# Nanobody recognition of a clostridial PqqD family protein

The target is a PqqD family protein from Clostridia.

Target sequence: MKLKDTYISHESDGEQVLVDTSCEFSGVIRNNSTSAFIVELLRHDTTLDEIADAMFEKYDAPRDRLRADAEAVIEKLRSVGAIEE

Starting nanobody, numbered sequentially rather than by an antibody scheme: QVQLVESGGGLVQPGGSLRLSCAASGFKGEVLLTAWFRQAPGKEREGVSWLWTEDDEATYVDSVKDRFTISRHNANNTVYLQMNMLKPEDTAIYYCAALEWVEDGDGEYYYNYWGQGTQVTVSS

The predicted pose of the binder on its target:
Amino acid sequence: MKLKDTYISHESDGEQVLVDTSCEFSGVIRNNSTSAFIVELLRHDTTLDEIADAMFEKYDAPRDRLRADAEAVIEKLRSVGAIEE
Amino acid sequence: QVQLVESGGGLVQPGGSLRLSCAASGFKGEVLLTAWFRQAPGKEREGVSWLWTEDDEATYVDSVKDRFTISRHNANNTVYLQMNMLKPEDTAIYYCAALEWVEDGDGEYYYNYWGQGTQVTVSS
């Protein structure tokens, strides 16, 4: 799975805003720094478990919790049609 | 109450230029971003350009990149779209939209303010 290439991001002060330049989604996605980290991993084809492993290397939290957080971010992106594959 | 008012549309020959204005008033919070959209006859509304308020960084769709410039003039709270090298396919009603800053963290947000639109016609 990966983020659609039509999504362009703006980052400032630990926050990220995504816009869909194809306008299939006509709103914006606002991400905190943790969600932004996950989104940047999604720039390339990846899996939930690979994302969880990368989060586990970065954050001092249980891997199961990090995996659940990543899954929630991915499902939000799927709900607006932002994920390929 | 928030108002966005577009102006500057009109009839122009191919290769010509227009500058659209979006005058904004009545925001209670900070504006996160201002955007231009357009809708051609018989088509869905599509994004054109986005201006992030914090640092004035601009994003463009590929079809207008290097021809259109979005900018802001803080003294009169106005966002502009300078449109150069206009083509017949740029013919549309142009709308400005704004998203006010929200403190609720992560999520999906929709532009909560829209102007009424200004017609741009590119025709020989």
């Amino acid at each position: 799975m990966k983020l659609k290439d039509t999504y362009i991001s703006h980052e400032s002060d630990g926050e990220q805003v995504l816009v869909d330049t194809s306008c299939e989604f006509s709103g914006v996605i606002r991400n905190n720094s943790t969600s932004a980290f996950i989104v940047e991993l999604l720039r390339h084809d990846t899996t939930l478990d690979e994302i969880a492993d990368a989060m586990f290397e970065k954050y001092d939290a249980p891997r199961d919790r990090l995996r659940a957080d990543a899954e929630a971010v991915i499902e939000k992106l799927r709900s607006v049609g932002a994920i390929e594959e | 109450q928030v108002q966005l008012v577009e102006s500057g549309g009109g009839l122009v020959q191919p290769g010509g230029s227009l500058r659209l204005s979006c005058a904004a008033s009545g925001f209670k919070g900070e504006v996160l971003l201002t955007a231009w959209f357009r809708q051609a006859p018989g088509k869905e509304r599509e994004g054109v350009s986005w201006l992030w308020t914090e640092d004035d960084e601009a994003t463009y769709v590929d079809s207008v990149k290097d021809r259109f410039t979005i900018s802001r003039h803080n003294a009169n709270n106005t966002v502009y779209l300078q449109m150069n090298m206009l083509k017949p396919e740029d013919t549309a009603i142009y709308y400005c939209a704004a998203l006010e800053w929200v403190e609720d963290g992560d999520g999906e947000y929709y532009y909560n303010y829209w102007g009424q639109g200004t017609q741009v016609t590119v025709s020989s």

All structures and binding effects described here are computed predictions, not measurements.

## 1. L99F

For the L99F variant, predicted affinity relative to the starting design falls. In CDR3, L99 rests against the target's V28, whereas phenylalanine yields no reliable model of the complex. The ring may be too bulky for this small hydrophobic contact. Leucine stays.

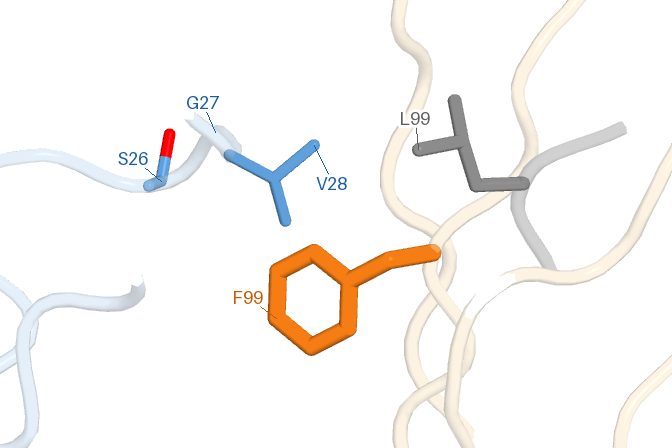
L99F beside target S26, G27 and V28, with the old side chain gray, the new one orange and target residues blue. Only one of the repeated predictions is pictured each time, with dashes for its possible hydrogen bonds; only those that persist from model to model count as bonds in the text.

## 2. W52Y/D56G

The sequence containing W52Y/D56G is predicted to bind far more tightly. In CDR2, W52 lies against target H10 and V19; the smaller tyrosine keeps H10 and trades V19 for V17. Position 56 makes no lasting contact with either residue, but neighboring D55 gains a hydrogen bond to target S12. A better ring fit or a more pliable loop could be responsible. Both substitutions enter the running best.

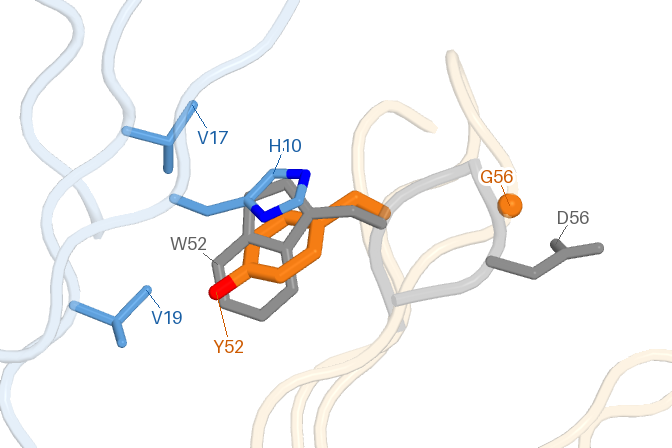
W52Y/D56G with target H10, V17 and V19.

## 3. V102S

Following V102S, the modelled complex is more stable. V102 in CDR3 has no persistent contact, while S102 hydrogen-bonds through its backbone to target R30. Removing the branched side chain may let the main chain settle toward the arginine. The substitution is carried forward.

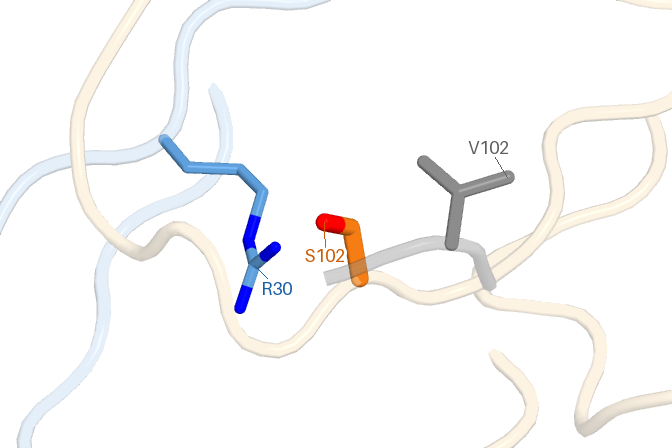
V102S with target R30.

## 4. L33M/G107D

L33M/G107D is predicted to disfavor complex formation. In CDR1, methionine retains leucine's contact with target V28 and also reaches V19. In CDR3, D107 keeps glycine's backbone bond to target R30 and adds a salt bridge to K76. However, the binder's S102 loses its bond to R30, and D106 loses packing against target R30 and N31. These losses may outweigh the gains, and the pair is dropped.

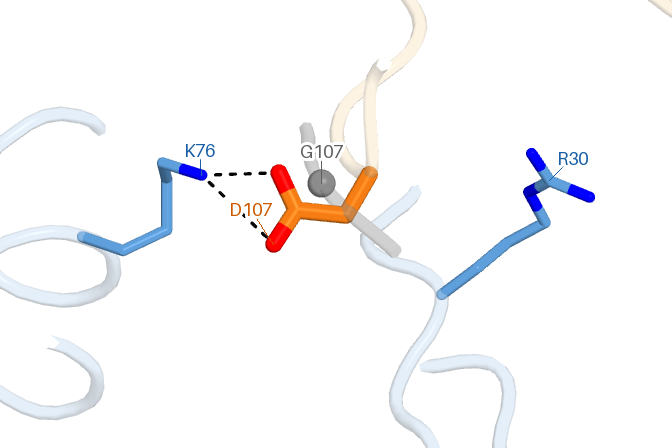
G107D with target R30 and K76.

## 5. Y52A/D106T

With Y52A/D106T, predicted binding deteriorates sharply. Alanine removes the CDR2 ring that covers target H10 and V17. Threonine replaces a CDR3 aspartate that lies along target R30, N31 and N32 and hydrogen-bonds to the last. No dependable complex emerges, and either change could be the cause. Neither is kept.

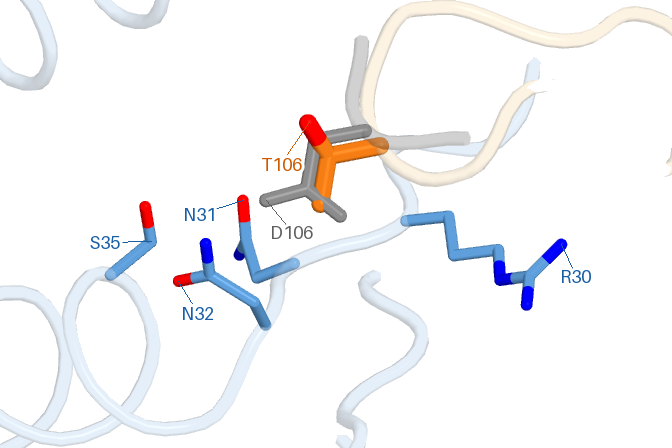
D106T with target R30, N31, N32 and S35.

## 6. T59L

For the T59L variant, computed affinity stays about level. T59 in CDR2 touches target I8, and leucine extends along that strand to S9 and H10. The binder's Y52 also gains a hydrogen bond to target E15. The broader contact brings no evident benefit, so threonine remains.

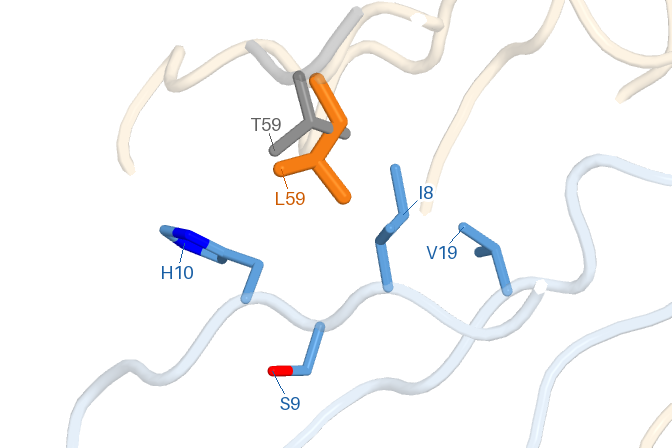
T59L with target I8, S9, H10 and V19.

## 7. L33D

The sequence containing L33D is expected to bind about as tightly as the running best. Aspartate gives up leucine's hydrophobic contact with target V28, and the binder's S102 loses its bond to target R30. Meanwhile, W101 in CDR3 settles against target V17, V28 and R30, which may compensate. The variant is not adopted.

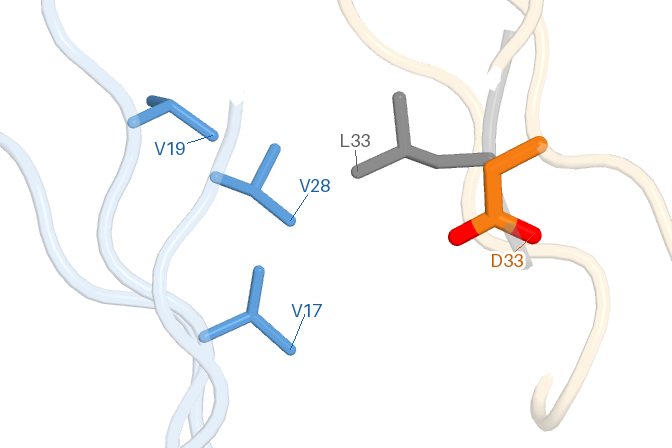
L33D with target V17, V19 and V28.

## 8. E54S/Y111S

Following E54S/Y111S, the predicted complex is much less stable. In CDR2, serine removes a negative charge near target D13 and hydrogen-bonds to S12, which looks chemically favorable. In CDR3, however, Y111 lies across target S26, G27 and V28 and pairs backbones with S26, and serine preserves none of this. The binder shifts on the target. Loss of the ring is the more plausible cause, though the pair cannot prove it. Both substitutions are discarded.

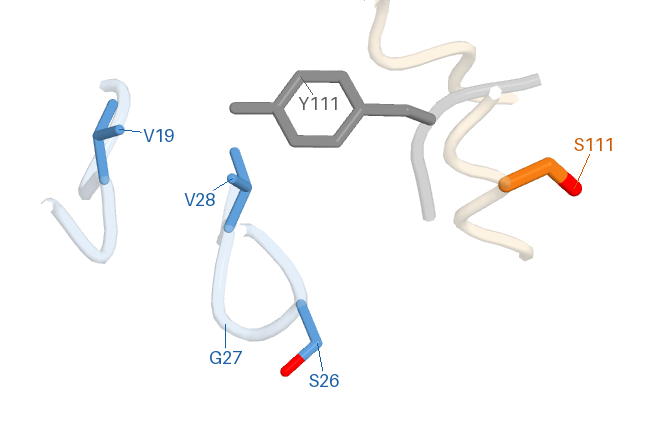
Y111S with target V19, S26, G27 and V28.

## 9. Y111V

Y111V is predicted to disfavor complex formation strongly. This substitution alone leaves no trustworthy binding arrangement, so hydrophobic character is apparently not enough. Target G27 has no side chain and probably offers a flat surface that a ring can cover but a short, branched valine cannot. Tyrosine is retained.

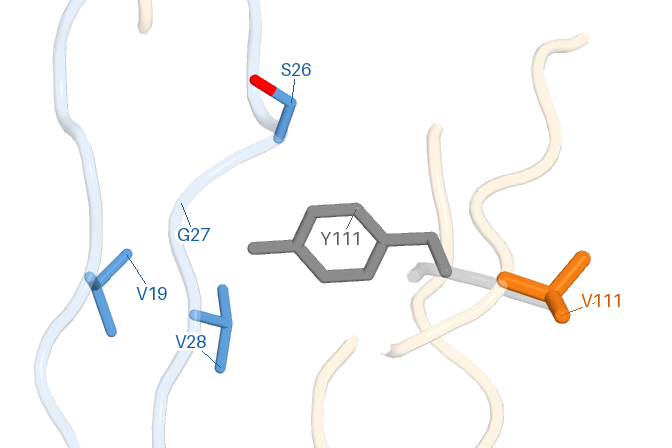
Y111V with target V19, S26, G27 and V28.

## 10. E108Q/Y111D

With E108Q/Y111D, modelled binding deteriorates severely. Glutamine neutralizes a CDR3 glutamate that touches V80 on a target helix, and aspartate puts a charge where the ring meets target S26 through V28. The complex cannot be placed with confidence. Losing Y111 could suffice to explain this, leaving the effect of E108Q unknown. The running best stands.

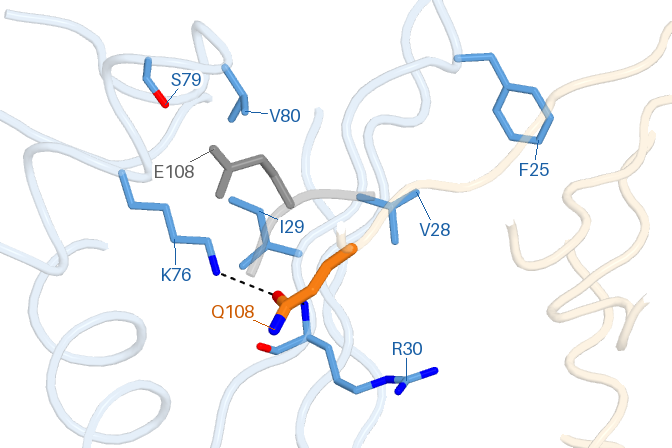
E108Q with target F25, V28, I29, R30, K76, S79 and V80.

## 11. D106E

For the D106E variant, predicted affinity is essentially level. The longer acid keeps the contacts with target N31 and N32, including hydrogen bonding to the N32 backbone and side chain. It exchanges packing on target R30 for a hydrogen bond to S35. This polar site seems to accept either carboxylate, and aspartate stays.

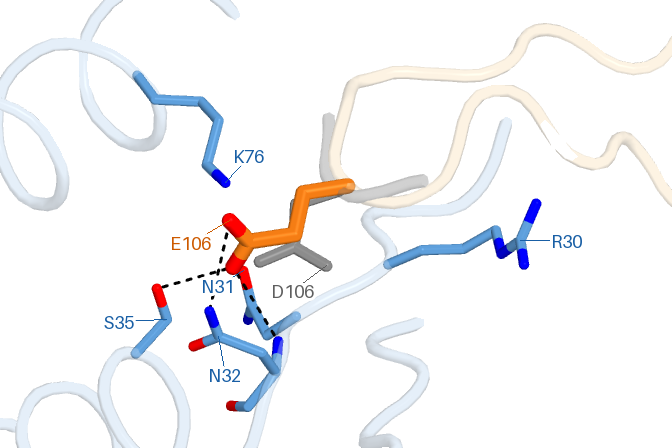
D106E with target R30, N31, N32, S35 and K76.

## 12. T59M

The sequence containing T59M binds with roughly unchanged tightness in the prediction. Where threonine meets only target I8, flexible methionine also reaches S9, H10 and V19. As with leucine, more nonpolar contact here gives no clear return, and the substitution is set aside.

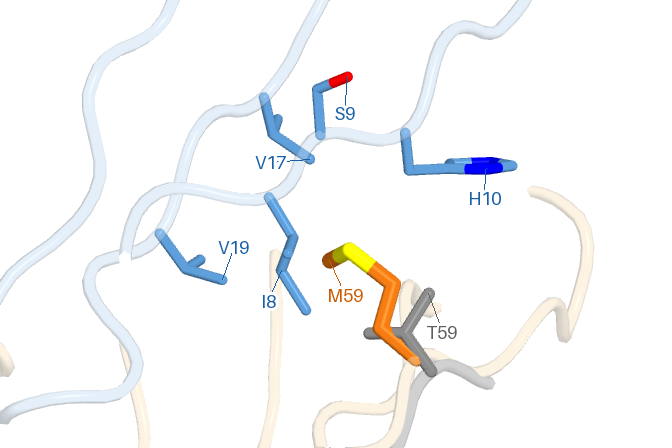
T59M with target I8, S9, H10, V17 and V19.

## 13. Y109I

Following Y109I, the computed complex is less stable. Y109 in CDR3 pairs backbones with target V28 and lays its ring against R30. Isoleucine faces target F25, K76 and V80 instead. The binder's E108 picks up a backbone bond to R30 and a salt bridge to K76, but S102 and D106 lose their hold on R30. The rearranged loop appears to fit less well, so tyrosine remains.

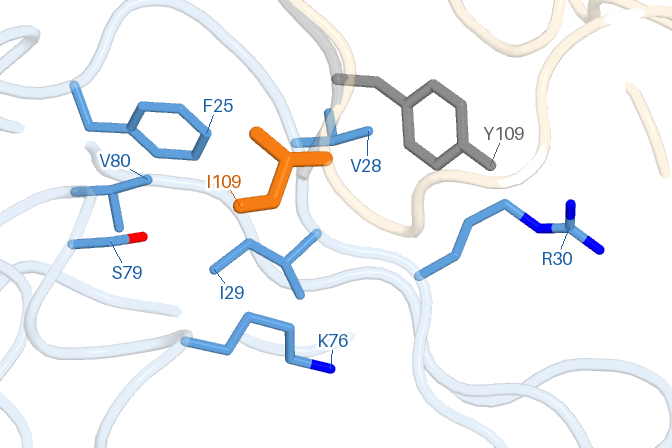
Y109I with target F25, V28, I29, R30, K76, S79 and V80.

## 14. L32F/E108P

L32F/E108P is predicted to favor complex formation. In CDR1, phenylalanine keeps leucine's contact with target R30 and adds V17; an aromatic face suits both arginine and valine. In CDR3, proline keeps glutamate's contact with target V80 and adds F25, placing a nonpolar ring on a nonpolar patch and perhaps stiffening the loop. Their separate shares are unknown, and both join the running best.

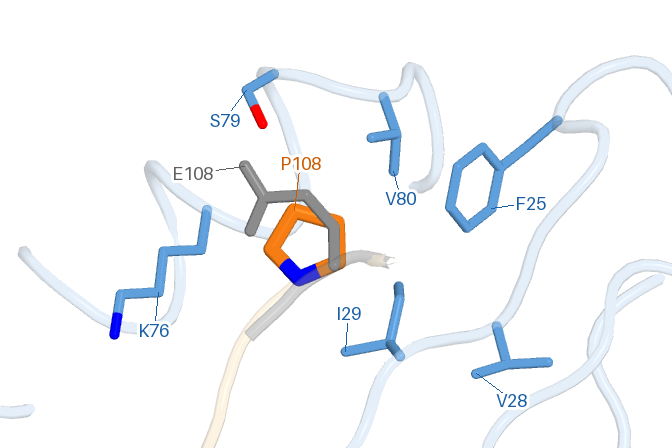
E108P with target F25, V28, I29, K76, S79 and V80.

## 15. L33G/E57D

With L33G/E57D, predicted binding deteriorates markedly. Glycine abandons target V28, and the adjacent F32 loses target V17 and R30. In CDR2, the shorter D57 still touches target H10, as glutamate does. Since L33D is tolerated without the V28 contact, that loss alone is a weak explanation. Glycine may loosen CDR1, or E57D may contribute. The pair is dropped.

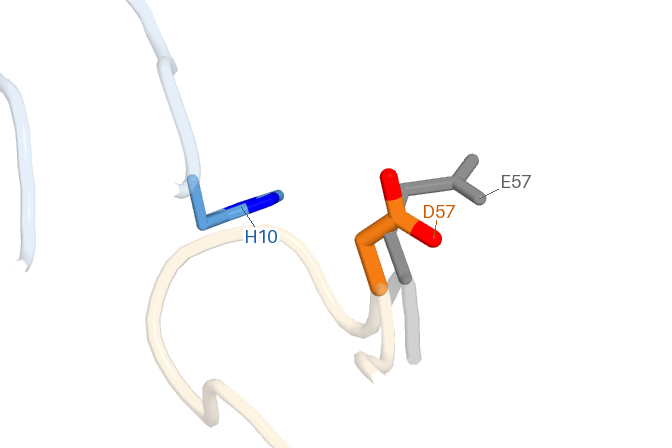
E57D with target H10.

## 16. D106H/Y111K

For the D106H/Y111K variant, expected affinity falls steeply. Histidine replaces the carboxylate that bonds to target N32, and lysine puts a flexible, charged chain in place of the ring over target S26 through V28. No credible complex results. Because Y111 is lost again, the variant says little about histidine, and neither change is kept.

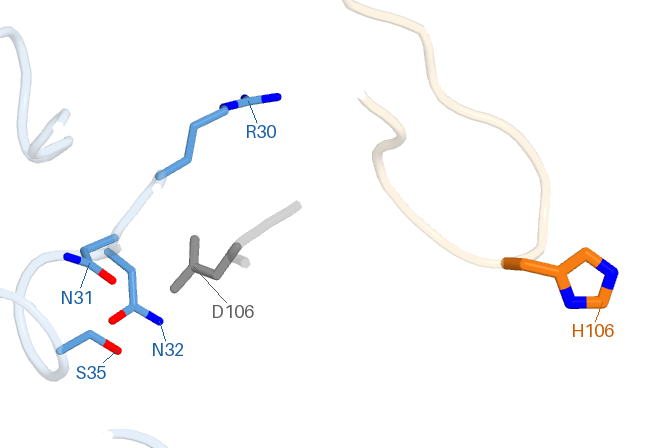
D106H laid onto the earlier design's pose, with target R30, N31, N32 and S35.

## 17. F32E/S102A

The sequence containing F32E/S102A is predicted to bind more loosely. E32 forms a salt bridge with target R30 but forfeits the ring's packing on V17 and R30. A102 preserves serine's backbone bond to R30, so that bond needs no hydroxyl. The lost ring is the likelier cause, since an exposed ion pair often gains little once water is displaced. The running best is unchanged.

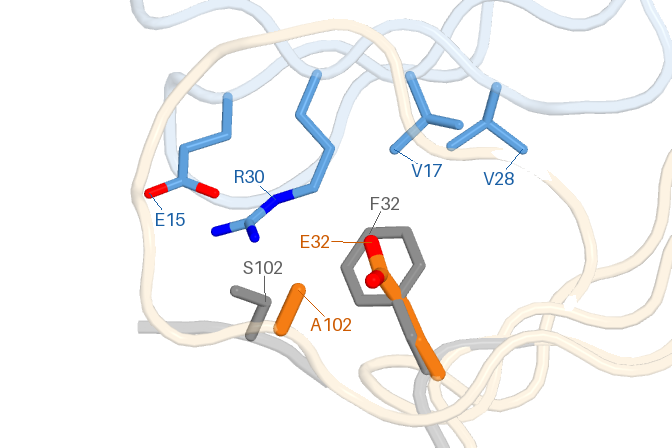
F32E/S102A with target E15, V17, V28 and R30.

## 18. P108V/Y109S

Following P108V/Y109S, the modelled complex is less stable. Valine retains proline's contact with target F25 but trades V80 for K76. Serine keeps the backbone bond to target V28 while losing tyrosine's packing on R30, and the binder's D106 also slips off target R30 and N31. Either substitution could unsettle CDR3, and both are discarded.

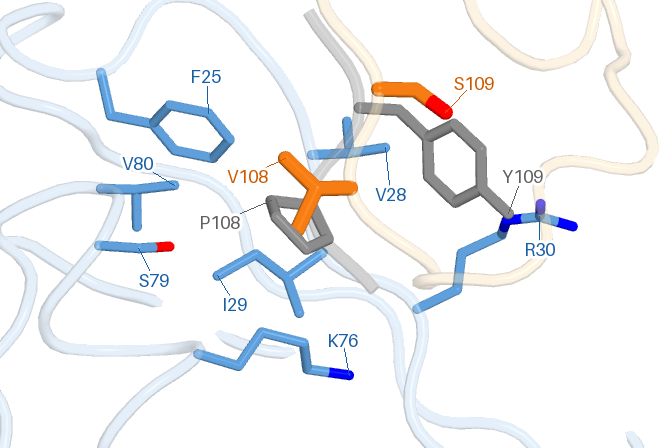
P108V/Y109S with target F25, V28, I29, R30, K76, S79 and V80.

## 19. Y52W

Y52W is predicted to disfavor complex formation. Tryptophan keeps tyrosine's contacts with target H10 and V17 and adds V19. Elsewhere, the binder's F32 and D106 lose packing on target R30, and L33 leaves target V28. The larger ring may hold neighboring loops off the surface. This reversal suggests that tyrosine supplies at least part of the gain in variant 2, and it stays.

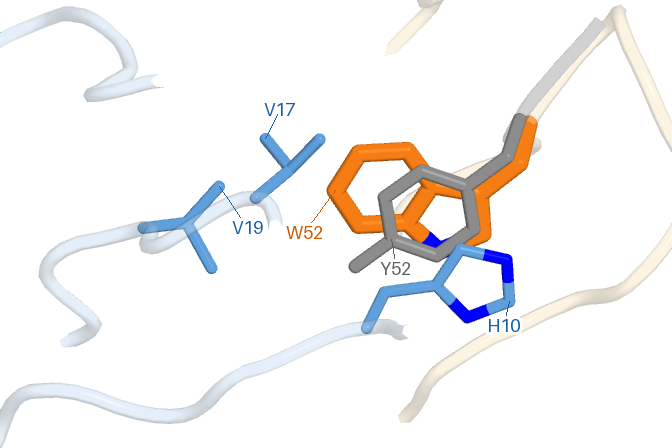
Y52W with target H10, V17 and V19.

## The resulting design

The overall best is variant 14, which carries L32F/W52Y/D56G/V102S/E108P. It is predicted to bind far better than the starting design, with a confidently modelled interface.

Final sequence: QVQLVESGGGLVQPGGSLRLSCAASGFKGEVFLTAWFRQAPGKEREGVSWLYTEDGEATYVDSVKDRFTISRHNANNTVYLQMNMLKPEDTAIYYCAALEWSEDGDGPYYYNYWGQGTQVTVSS

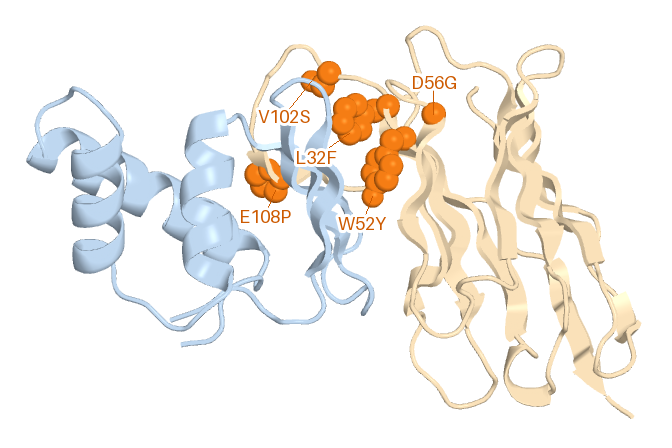
The whole final complex, with the target pale blue, the binder pale orange and side chains that differ from the start as orange spheres.

## What the target asks of a binder

The predictions favor a CDR3 that runs along target S26 through R30, with backbone bonds from G107, Y109 and Y111. Tyrosine at 111 is the clearest requirement, as every variant lacking it fares far worse. The models also prefer tyrosine at 109 against target R30, leucine over phenylalanine at 99, a small residue at 102, and either acid at 106 beside target N32.

Outside CDR3, they favor tyrosine over tryptophan at 52, against target H10 and V17. Phenylalanine at 32, spanning target V17 and R30, and proline at 108, on target F25 and V80, are supported as a pair. Glycine at 56 is never tested alone. The binder's F37, R45, G47, W50 and V61 meet target V19, T21 and C23, but their preferences are unexplored.

The predictions argue against stripping away the aromatic contacts, adding bulk at 52 or 99, and gaining salt bridges at the expense of packing around target R30. Extra contact is not itself an advantage, as the larger side chains at 59 show.